Antibody replacements against ribonuclease VapC

The target, ribonuclease VapC (residues unprefixed): MILDTNYLIDLFSGKSRAHEKAEDLQRNQEIQRVPVPVLSELEYGAEWVLDEHERRRIRNLSRMYSITRLDEEMAIRAGQLLARADGSAGSETGPDMIDALVASVAETVDERVVTDNVTDFERLGVSVESF

The starting antibody Fv (heavy chain H: and light chain L:, each numbered sequentially): VH: DVQLQESGPSLVKPSQTLSLTCSVTGDSITSRYWSWIRKFPGNRLEYMGYVSYDGSTYYNPSLKSRISITRDTSKNQYYLDLNSVTTEDTATYYCANSGFDYWGQGTLVTVSA VL: DIVLTQSPATLSVTPGNSVSLSCRASQSVRIWFHWYQQKSHESPRLLIKAASVRMSGIPSRFSGSGSGTDFTLSINSVETEDFGMYFCQQLRQLPFTFGGGTKLEIK

Predicted structure:
Amino acid sequence: MILDTNYLIDLFSGKSRAHEKAEDLQRNQEIQRVPVPVLSELEYGAEWVLDEHERRRIRNLSRMYSITRLDEEMAIRAGQLLARADGSAGSETGPDMIDALVASVAETVDERVVTDNVTDFERLGVSVESF
Amino acid sequence: DVQLQESGPSLVKPSQTLSLTCSVTGDSITSRYWSWIRKFPGNRLEYMGYVSYDGSTYYNPSLKSRISITRDTSKNQYYLDLNSVTTEDTATYYCANSGFDYWGQGTLVTVSA
Amino acid sequence: DIVLTQSPATLSVTPGNSVSLSCRASQSVRIWFHWYQQKSHESPRLLIKAASVRMSGIPSRFSGSGSGTDFTLSINSVETEDFGMYFCQQLRQLPFTFGGGTKLEIK
Repeated sequence: MILDTNYLIDLFSGKSRAHEKAEDLQRNQEIQRVPVPVLSELEYGAEWVLDEHERRRIRNLSRMYSITRLDEEMAIRAGQLLARADGSAGSETGPDMIDALVASVAETVDERVVTDNVTDFERLGVSVESF
Repeated sequence: DVQLQESGPSLVKPSQTLSLTCSVTGDSITSRYWSWIRKFPGNRLEYMGYVSYDGSTYYNPSLKSRISITRDTSKNQYYLDLNSVTTEDTATYYCANSGFDYWGQGTLVTVSA
Repeated sequence: DIVLTQSPATLSVTPGNSVSLSCRASQSVRIWFHWYQQKSHESPRLLIKAASVRMSGIPSRFSGSGSGTDFTLSINSVETEDFGMYFCQQLRQLPFTFGGGTKLEIK
């Protein structure tokens, strides 16, 4: 399972739906991966938005989850996925580069993305585990 | 609890420098980011800039030739200087912390001849 | 700069009814998005951080939703103390711009 930023923020802020999903993933012994683009986005939030409790959870991420690196092939693939999603989106807003980077990791390891942003990740062509 | 309080003159003449102080209690200004925001009479809010934990600054490009944000860590205070003011700088000025969960009460500054 | 467009500009509501306030960003801000309430002669009060996280002490009738460019503040069963101005703010890109506001007033 590839963990998206909004899932982790909701989990760290104590939202019940995220906690229920976390318990389900734990009970099913799912491998839970945090891609480095998500780590980067969480650190942005830690600088500007998140409180000390949430910041402490972020500092401990690598103790709780597998941190997944981004290689050249994933970076190239993310650009392709985003371009194809933009071409198929009408006048609506679509996924951004962070979504595409997360999707490229999910595609490469053949895993689902845990997120509440179902539409954007489906436009990127990856399977979603909603919460 | 963190508390912020703005102080300074309420009336400034055109072409002068607007200078405000934000006094902070309950947290150290050597941690995270400390911001200035203003609200114009028409209810438009504008982010002006910050001073960070290491003393580095950001200034909104719309103001960057006129604005200066400084600090005094021994007094736990940070400051806004806005040079060459015009009547268009009439606004309520606020200071706020990084998370924007704590704001000062605001101080109205009128720029008038 | 990221432009935030709030709608409607004014919303008249009878206490006890529910309302939704909209804010749209000119480009994706992900979840780095705040909602504020400001009453006359008061400083802004942070209601919702990170699009959906209700601040401590904010009544449960307030909720936030959305990500990317489209954001909604919902107030279930509006109370008389809820009338005032509501602002959105994005924190994805400096300068951290604000929306133009929605005035919530008694019908």

All structures and outcomes here are computed predictions, and none is confirmed by experiment.

Q: L:S28G+L:F96L replaces a serine that grazes D96 and a phenylalanine resting against W48. Is this mutant predicted to bind more tightly or more loosely than the starting design?

A: More loosely, so the start remains the template, the best design so far. The mutant cannot be placed reliably on the target, so its contacts offer no explanation.

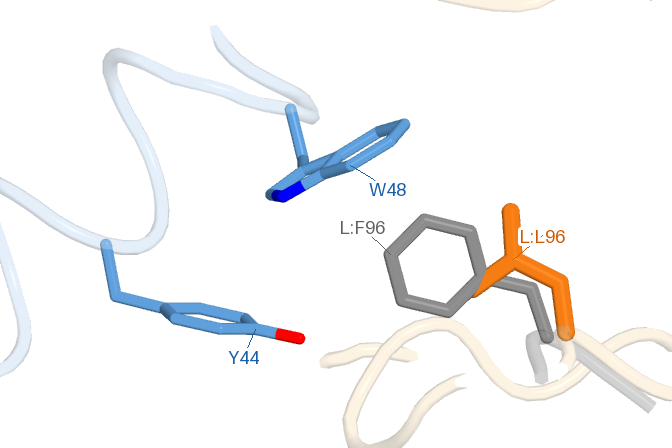
L:F96L beside Y44 and W48, with the old side chain gray, the new one orange and target residues blue. The close-ups each come from a single predicted structure, whose polar contacts are dashed; some don't hold up in repeat predictions, and the text doesn't count them.

Q: In H:T30H+L:I31R, the old threonine has no steady contact and the isoleucine lies against I9. Does the mutant bind more tightly than the template?

A: Yes, it is predicted to, and it becomes the template. H:H30 finds no steady partner, while L:R31 keeps I9, hydrogen-bonds to the N6 backbone and forms a salt bridge with D10. Arginine's long stem and charged tip plausibly suit this partly hydrophobic, partly acidic spot, though neither replacement is tested alone.

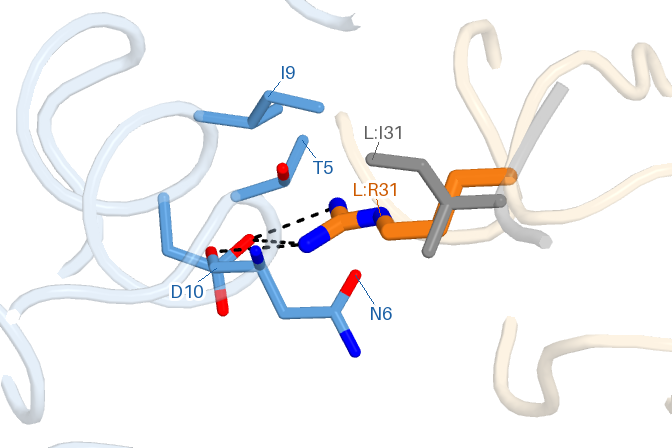
L:I31R with N6, I9 and D10.

Q: H:Y33H+L:S52R changes a tyrosine that hydrogen-bonds to E47 and touches W48, and a serine that skims D10 and K15. Is this mutant worse at binding than the template?

A: No, it is predicted to be better, and both replacements are kept. H:H33 retains the tyrosine's partners. L:R52 forms salt bridges with D10 and D116, and its backbone hydrogen-bonds to K15. Elsewhere, L:R31 gains a hydrogen bond to N6, while H:R32 loses its bonds to the A46 and E47 backbones. The added charge pairing may outweigh that loss.

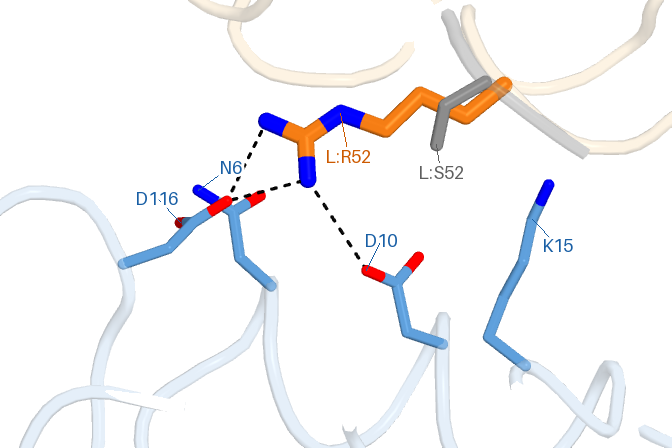
L:S52R with D10, K15 and D116.

Q: L:R31H+L:A50W alters the arginine holding N6, I9 and D10, and an alanine just reaching I9 and V49. Should it go into affinity maturation?

A: No; it sharply undermines predicted binding, and no dependable complex emerges. Histidine is shorter and mostly uncharged, and tryptophan may crowd the alanine's space, so either could be responsible.

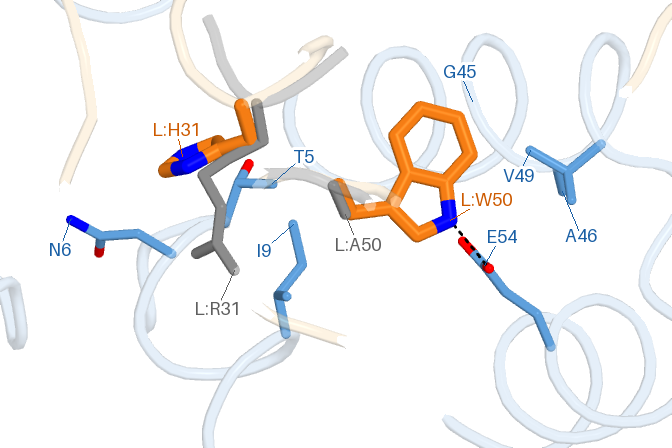
L:R31H+L:A50W with N6, I9, V49 and E54.

Q: L:S28Y+L:R92L replaces the serine near D96 and an arginine whose backbone hydrogen-bonds to Y44. Should we expect tighter or looser binding?

A: Much looser, unfortunately. L:Y28 meets T93 and hydrogen-bonds to the G94 backbone, L:L92 keeps the Y44 bond, and H:R32 gains bonds to the target's backbone. L:L91 does lose V49, but the contacts hardly explain so large a drop.

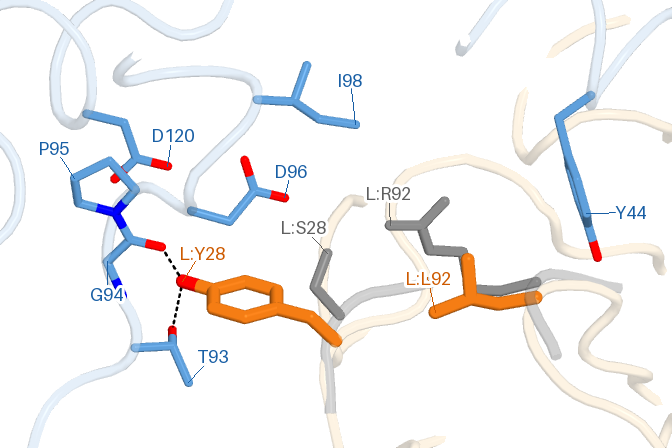
L:S28Y+L:R92L with Y44, T93, G94 and D96.

Q: H:S98G+L:R30N changes a serine brushing E47 and W48, and an arginine that touches I98 and forms salt bridges with E41, D96 and D99. Does this mutant hold the target more tightly?

A: No; modelled binding is weaker. H:G98 only grazes W48, and L:N30 makes just a hydrogen bond to E41. The likely cost is that a short, neutral amide cannot satisfy the acidic cluster, although the glycine may contribute.

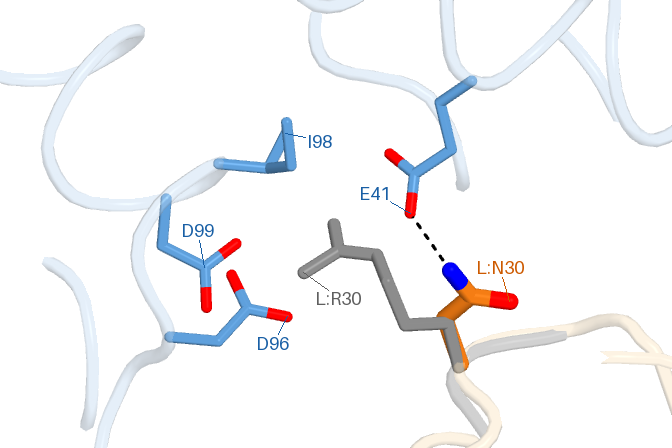
L:R30N with E41, D96, I98 and D99.

Q: L:R31K+L:R92K puts lysines in place of the arginine at N6, I9 and D10 and the arginine bonded to Y44. Is it worse at binding than the template?

A: Yes, far worse in the prediction. L:K31 keeps N6 and I9 and adds T5, but pairs with E41 instead of D10. L:K92 keeps its backbone bond, while L:L91 again loses V49. Since charge is preserved, arginine's reach or shape probably matters at one or both positions.

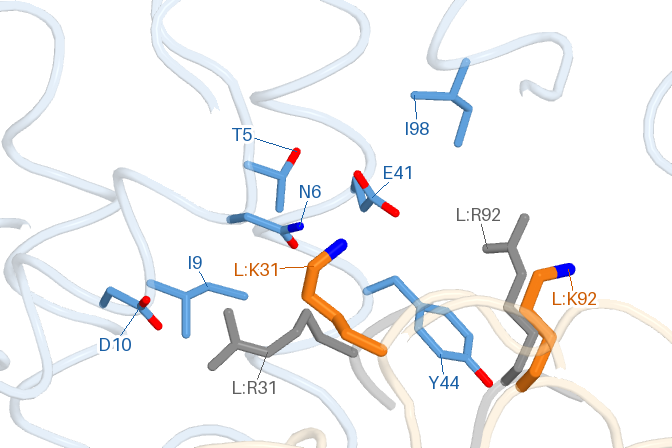
L:R31K+L:R92K with N6, D10, E41 and Y44.

Q: H:G99N+L:V53T replaces a glycine in faint contact with W48 and a valine lying against S13. Does it belong in the affinity-maturation round?

A: Yes; it boosts predicted binding and becomes the template. H:N99 settles against V49, and L:T53 keeps S13. Asparagine may fill a gap, and threonine may suit a polar neighbour better than valine does, but their effects cannot be separated.

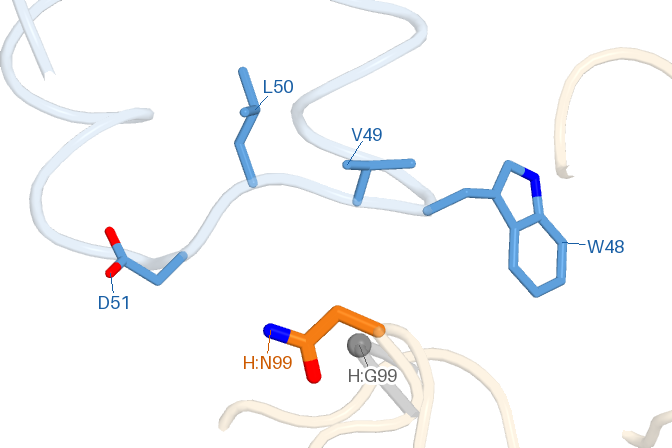
H:G99N with W48, V49, L50 and D51.

Q: H:Y50W+L:F96W enlarges two aromatic residues that both lean on W48. Could you tell me whether binding tightens or loosens?

A: It is predicted to loosen greatly. Both tryptophans still touch W48, so the contacts leave this unexplained. Perhaps the larger rings fit poorly around the same side chain.

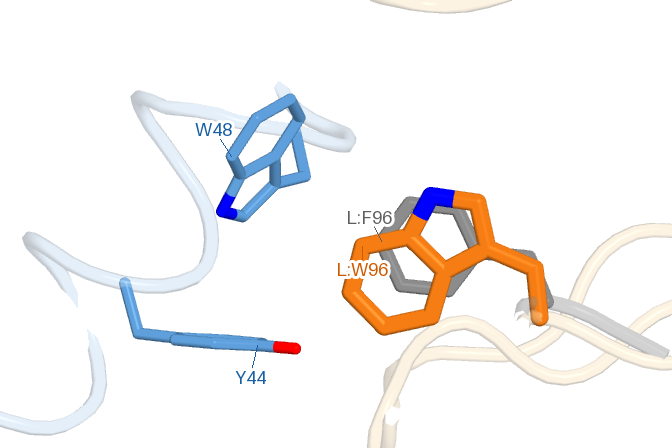
L:F96W with Y44 and W48.

Q: H:R32W+L:A50F changes an arginine that pairs with E47 close to the like-charged R55, and the alanine skimming I9, V49 and L50. Does the mutant bind more tightly than the template?

A: No; computed binding is far weaker, and the mutant's position on the target is uncertain. Both mutants with a large ring at L:A50 behave this way, which suggests little room there, though each carries another replacement.

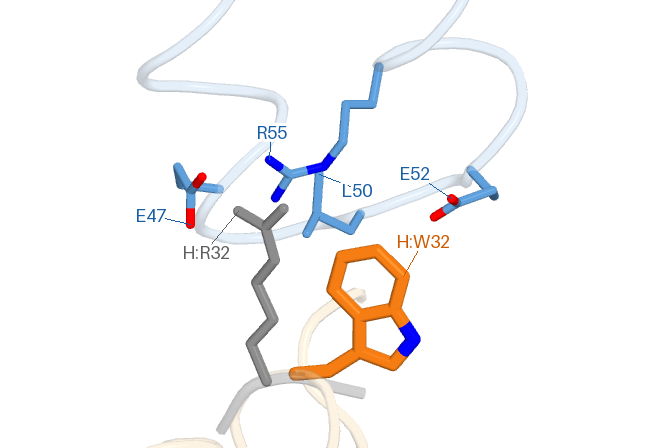
H:R32W with E47, E52 and R55.

Q: H:R32V+H:S35R replaces that same arginine at E47 and a serine at the edge of W48. Is the mutant a poorer binder than the template?

A: Yes, it is expected to be poorer. H:V32 scarcely reaches E47, H:R35 presses against W48, and L:R30 adds packing with E41. The lost salt bridge, or a bulky charge beside W48, may outweigh these new contacts.

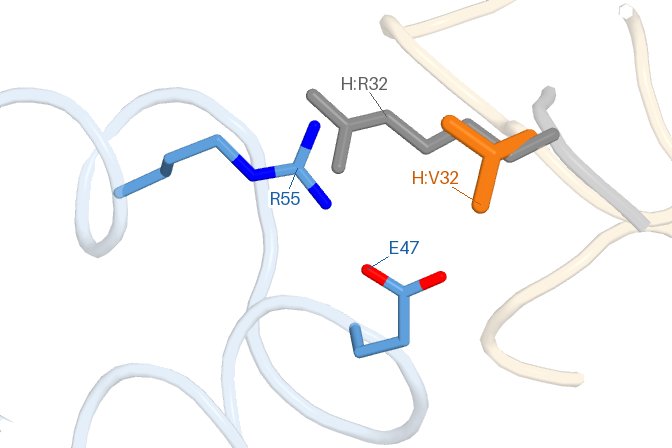
H:R32V with E47 and R55.

Q: H:H33V+L:R31L exchanges the histidine at E47 and W48 and the arginine at N6, I9 and D10. Should it enter affinity maturation?

A: No; predicted binding falls steeply. H:V33 still touches W48, and L:L31 touches N6 and I9, but the hydrogen bonds at both positions and the salt bridge to D10 vanish. L:W32 also loses L50. Hydrophobic contact alone seems a poor substitute for those polar bonds.

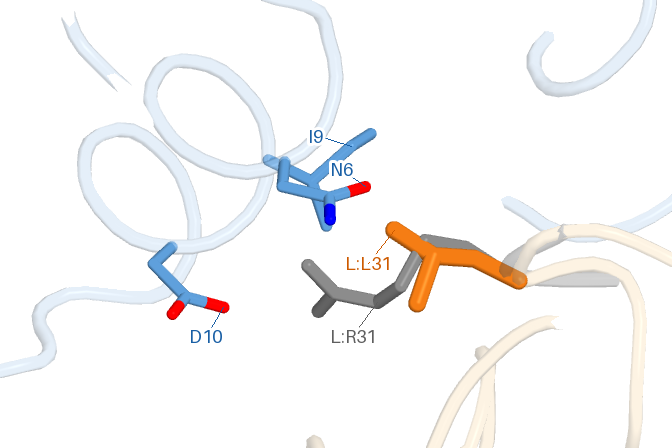
L:R31L with N6, I9 and D10.

Q: H:R32K+L:F96M replaces the arginine paired with E47 and the phenylalanine against W48. Would you expect it to bind more tightly or more loosely than the template?

A: More loosely, according to the prediction. H:K32 loses E47 and merely brushes R55, while L:M96 stays on W48. The missing salt bridge or the loss of a flat ring could account for it.

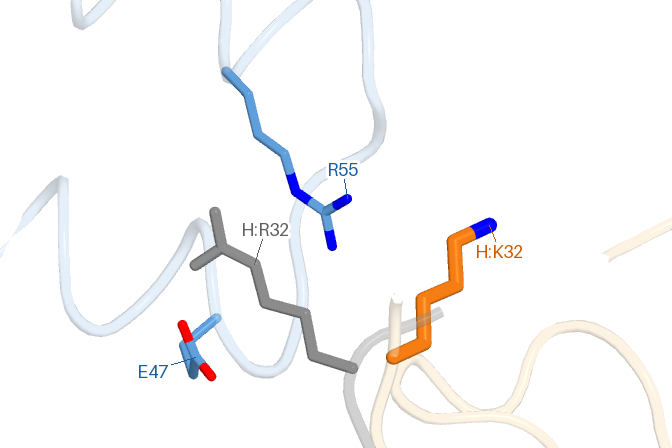
H:R32K with E47 and R55.

Q: H:S35R+L:R52M changes the serine near W48 and the arginine bridging D10 and D116. Is binding to the target any tighter?

A: No; it is predicted to be much weaker, with no trustworthy arrangement of the complex. Methionine cannot form salt bridges, which is one likely cause. H:S35R is also suspect, since both mutants carrying it lose ground.

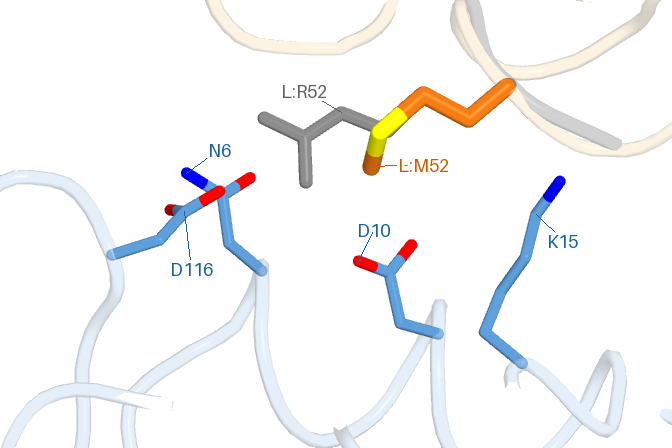
L:R52M, laid onto the template's pose, with D10, K15 and D116.

Q: H:R32N+L:K49T replaces the arginine at E47 and a framework lysine that forms salt bridges with D51 and E54. Is this mutant worse at binding than the template?

A: Yes, it is modelled as worse. H:N32 has no steady contact and L:T49 only grazes V49, although H:S98 now rests against W48. Giving up charge pairs at both positions is the probable reason.

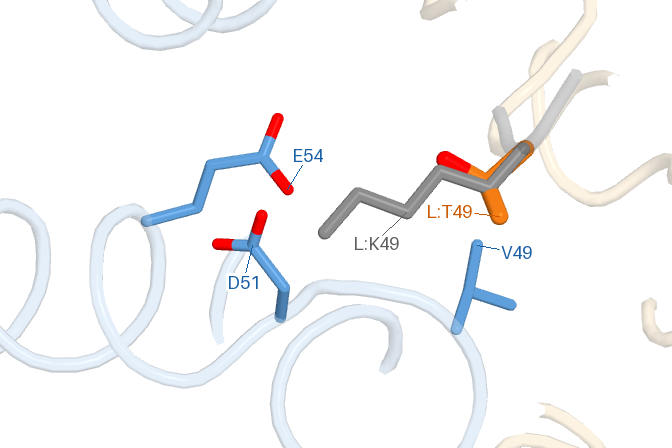
L:K49T with V49, D51 and E54.

The best design overall carries H:T30H+H:Y33H+H:G99N+L:I31R+L:S52R+L:V53T. It is predicted to bind far better than the start, and its interface is modelled with confidence.

Its sequence: VH: DVQLQESGPSLVKPSQTLSLTCSVTGDSIHSRHWSWIRKFPGNRLEYMGYVSYDGSTYYNPSLKSRISITRDTSKNQYYLDLNSVTTEDTATYYCANSNFDYWGQGTLVTVSA VL: DIVLTQSPATLSVTPGNSVSLSCRASQSVRRWFHWYQQKSHESPRLLIKAARTRMSGIPSRFSGSGSGTDFTLSINSVETEDFGMYFCQQLRQLPFTFGGGTKLEIK

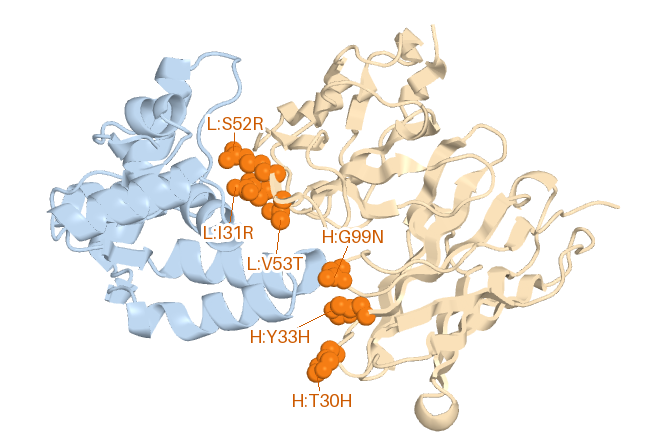
The final complex, with the target pale blue, the binder pale orange and side chains that differ from the start as orange spheres.

Against this acidic face of VapC, the predictions favor long, positively charged side chains: L:R30 at E41, D96 and D99, L:R31 at D10 and N6, L:R52 at D10 and D116, L:K49 at D51 and E54, and H:R32 at E47. They also favor keeping L:R92, although its only modelled contact is through the backbone.

Around W48, the preferred design sets the aromatic rings of H:Y50, H:F100 and L:F96, along with H:H33, which also hydrogen-bonds to E47. L:W32, L:H34, L:L91 and H:N99 cover V49.

Because replacements come in pairs, lessons about single positions remain inferences. With that caveat, the predictions argue against making the interface arginines neutral or swapping them for lysine, putting large rings at L:A50 or arginine at H:S35, enlarging H:Y50 and L:F96 together, and removing the ring of L:F96.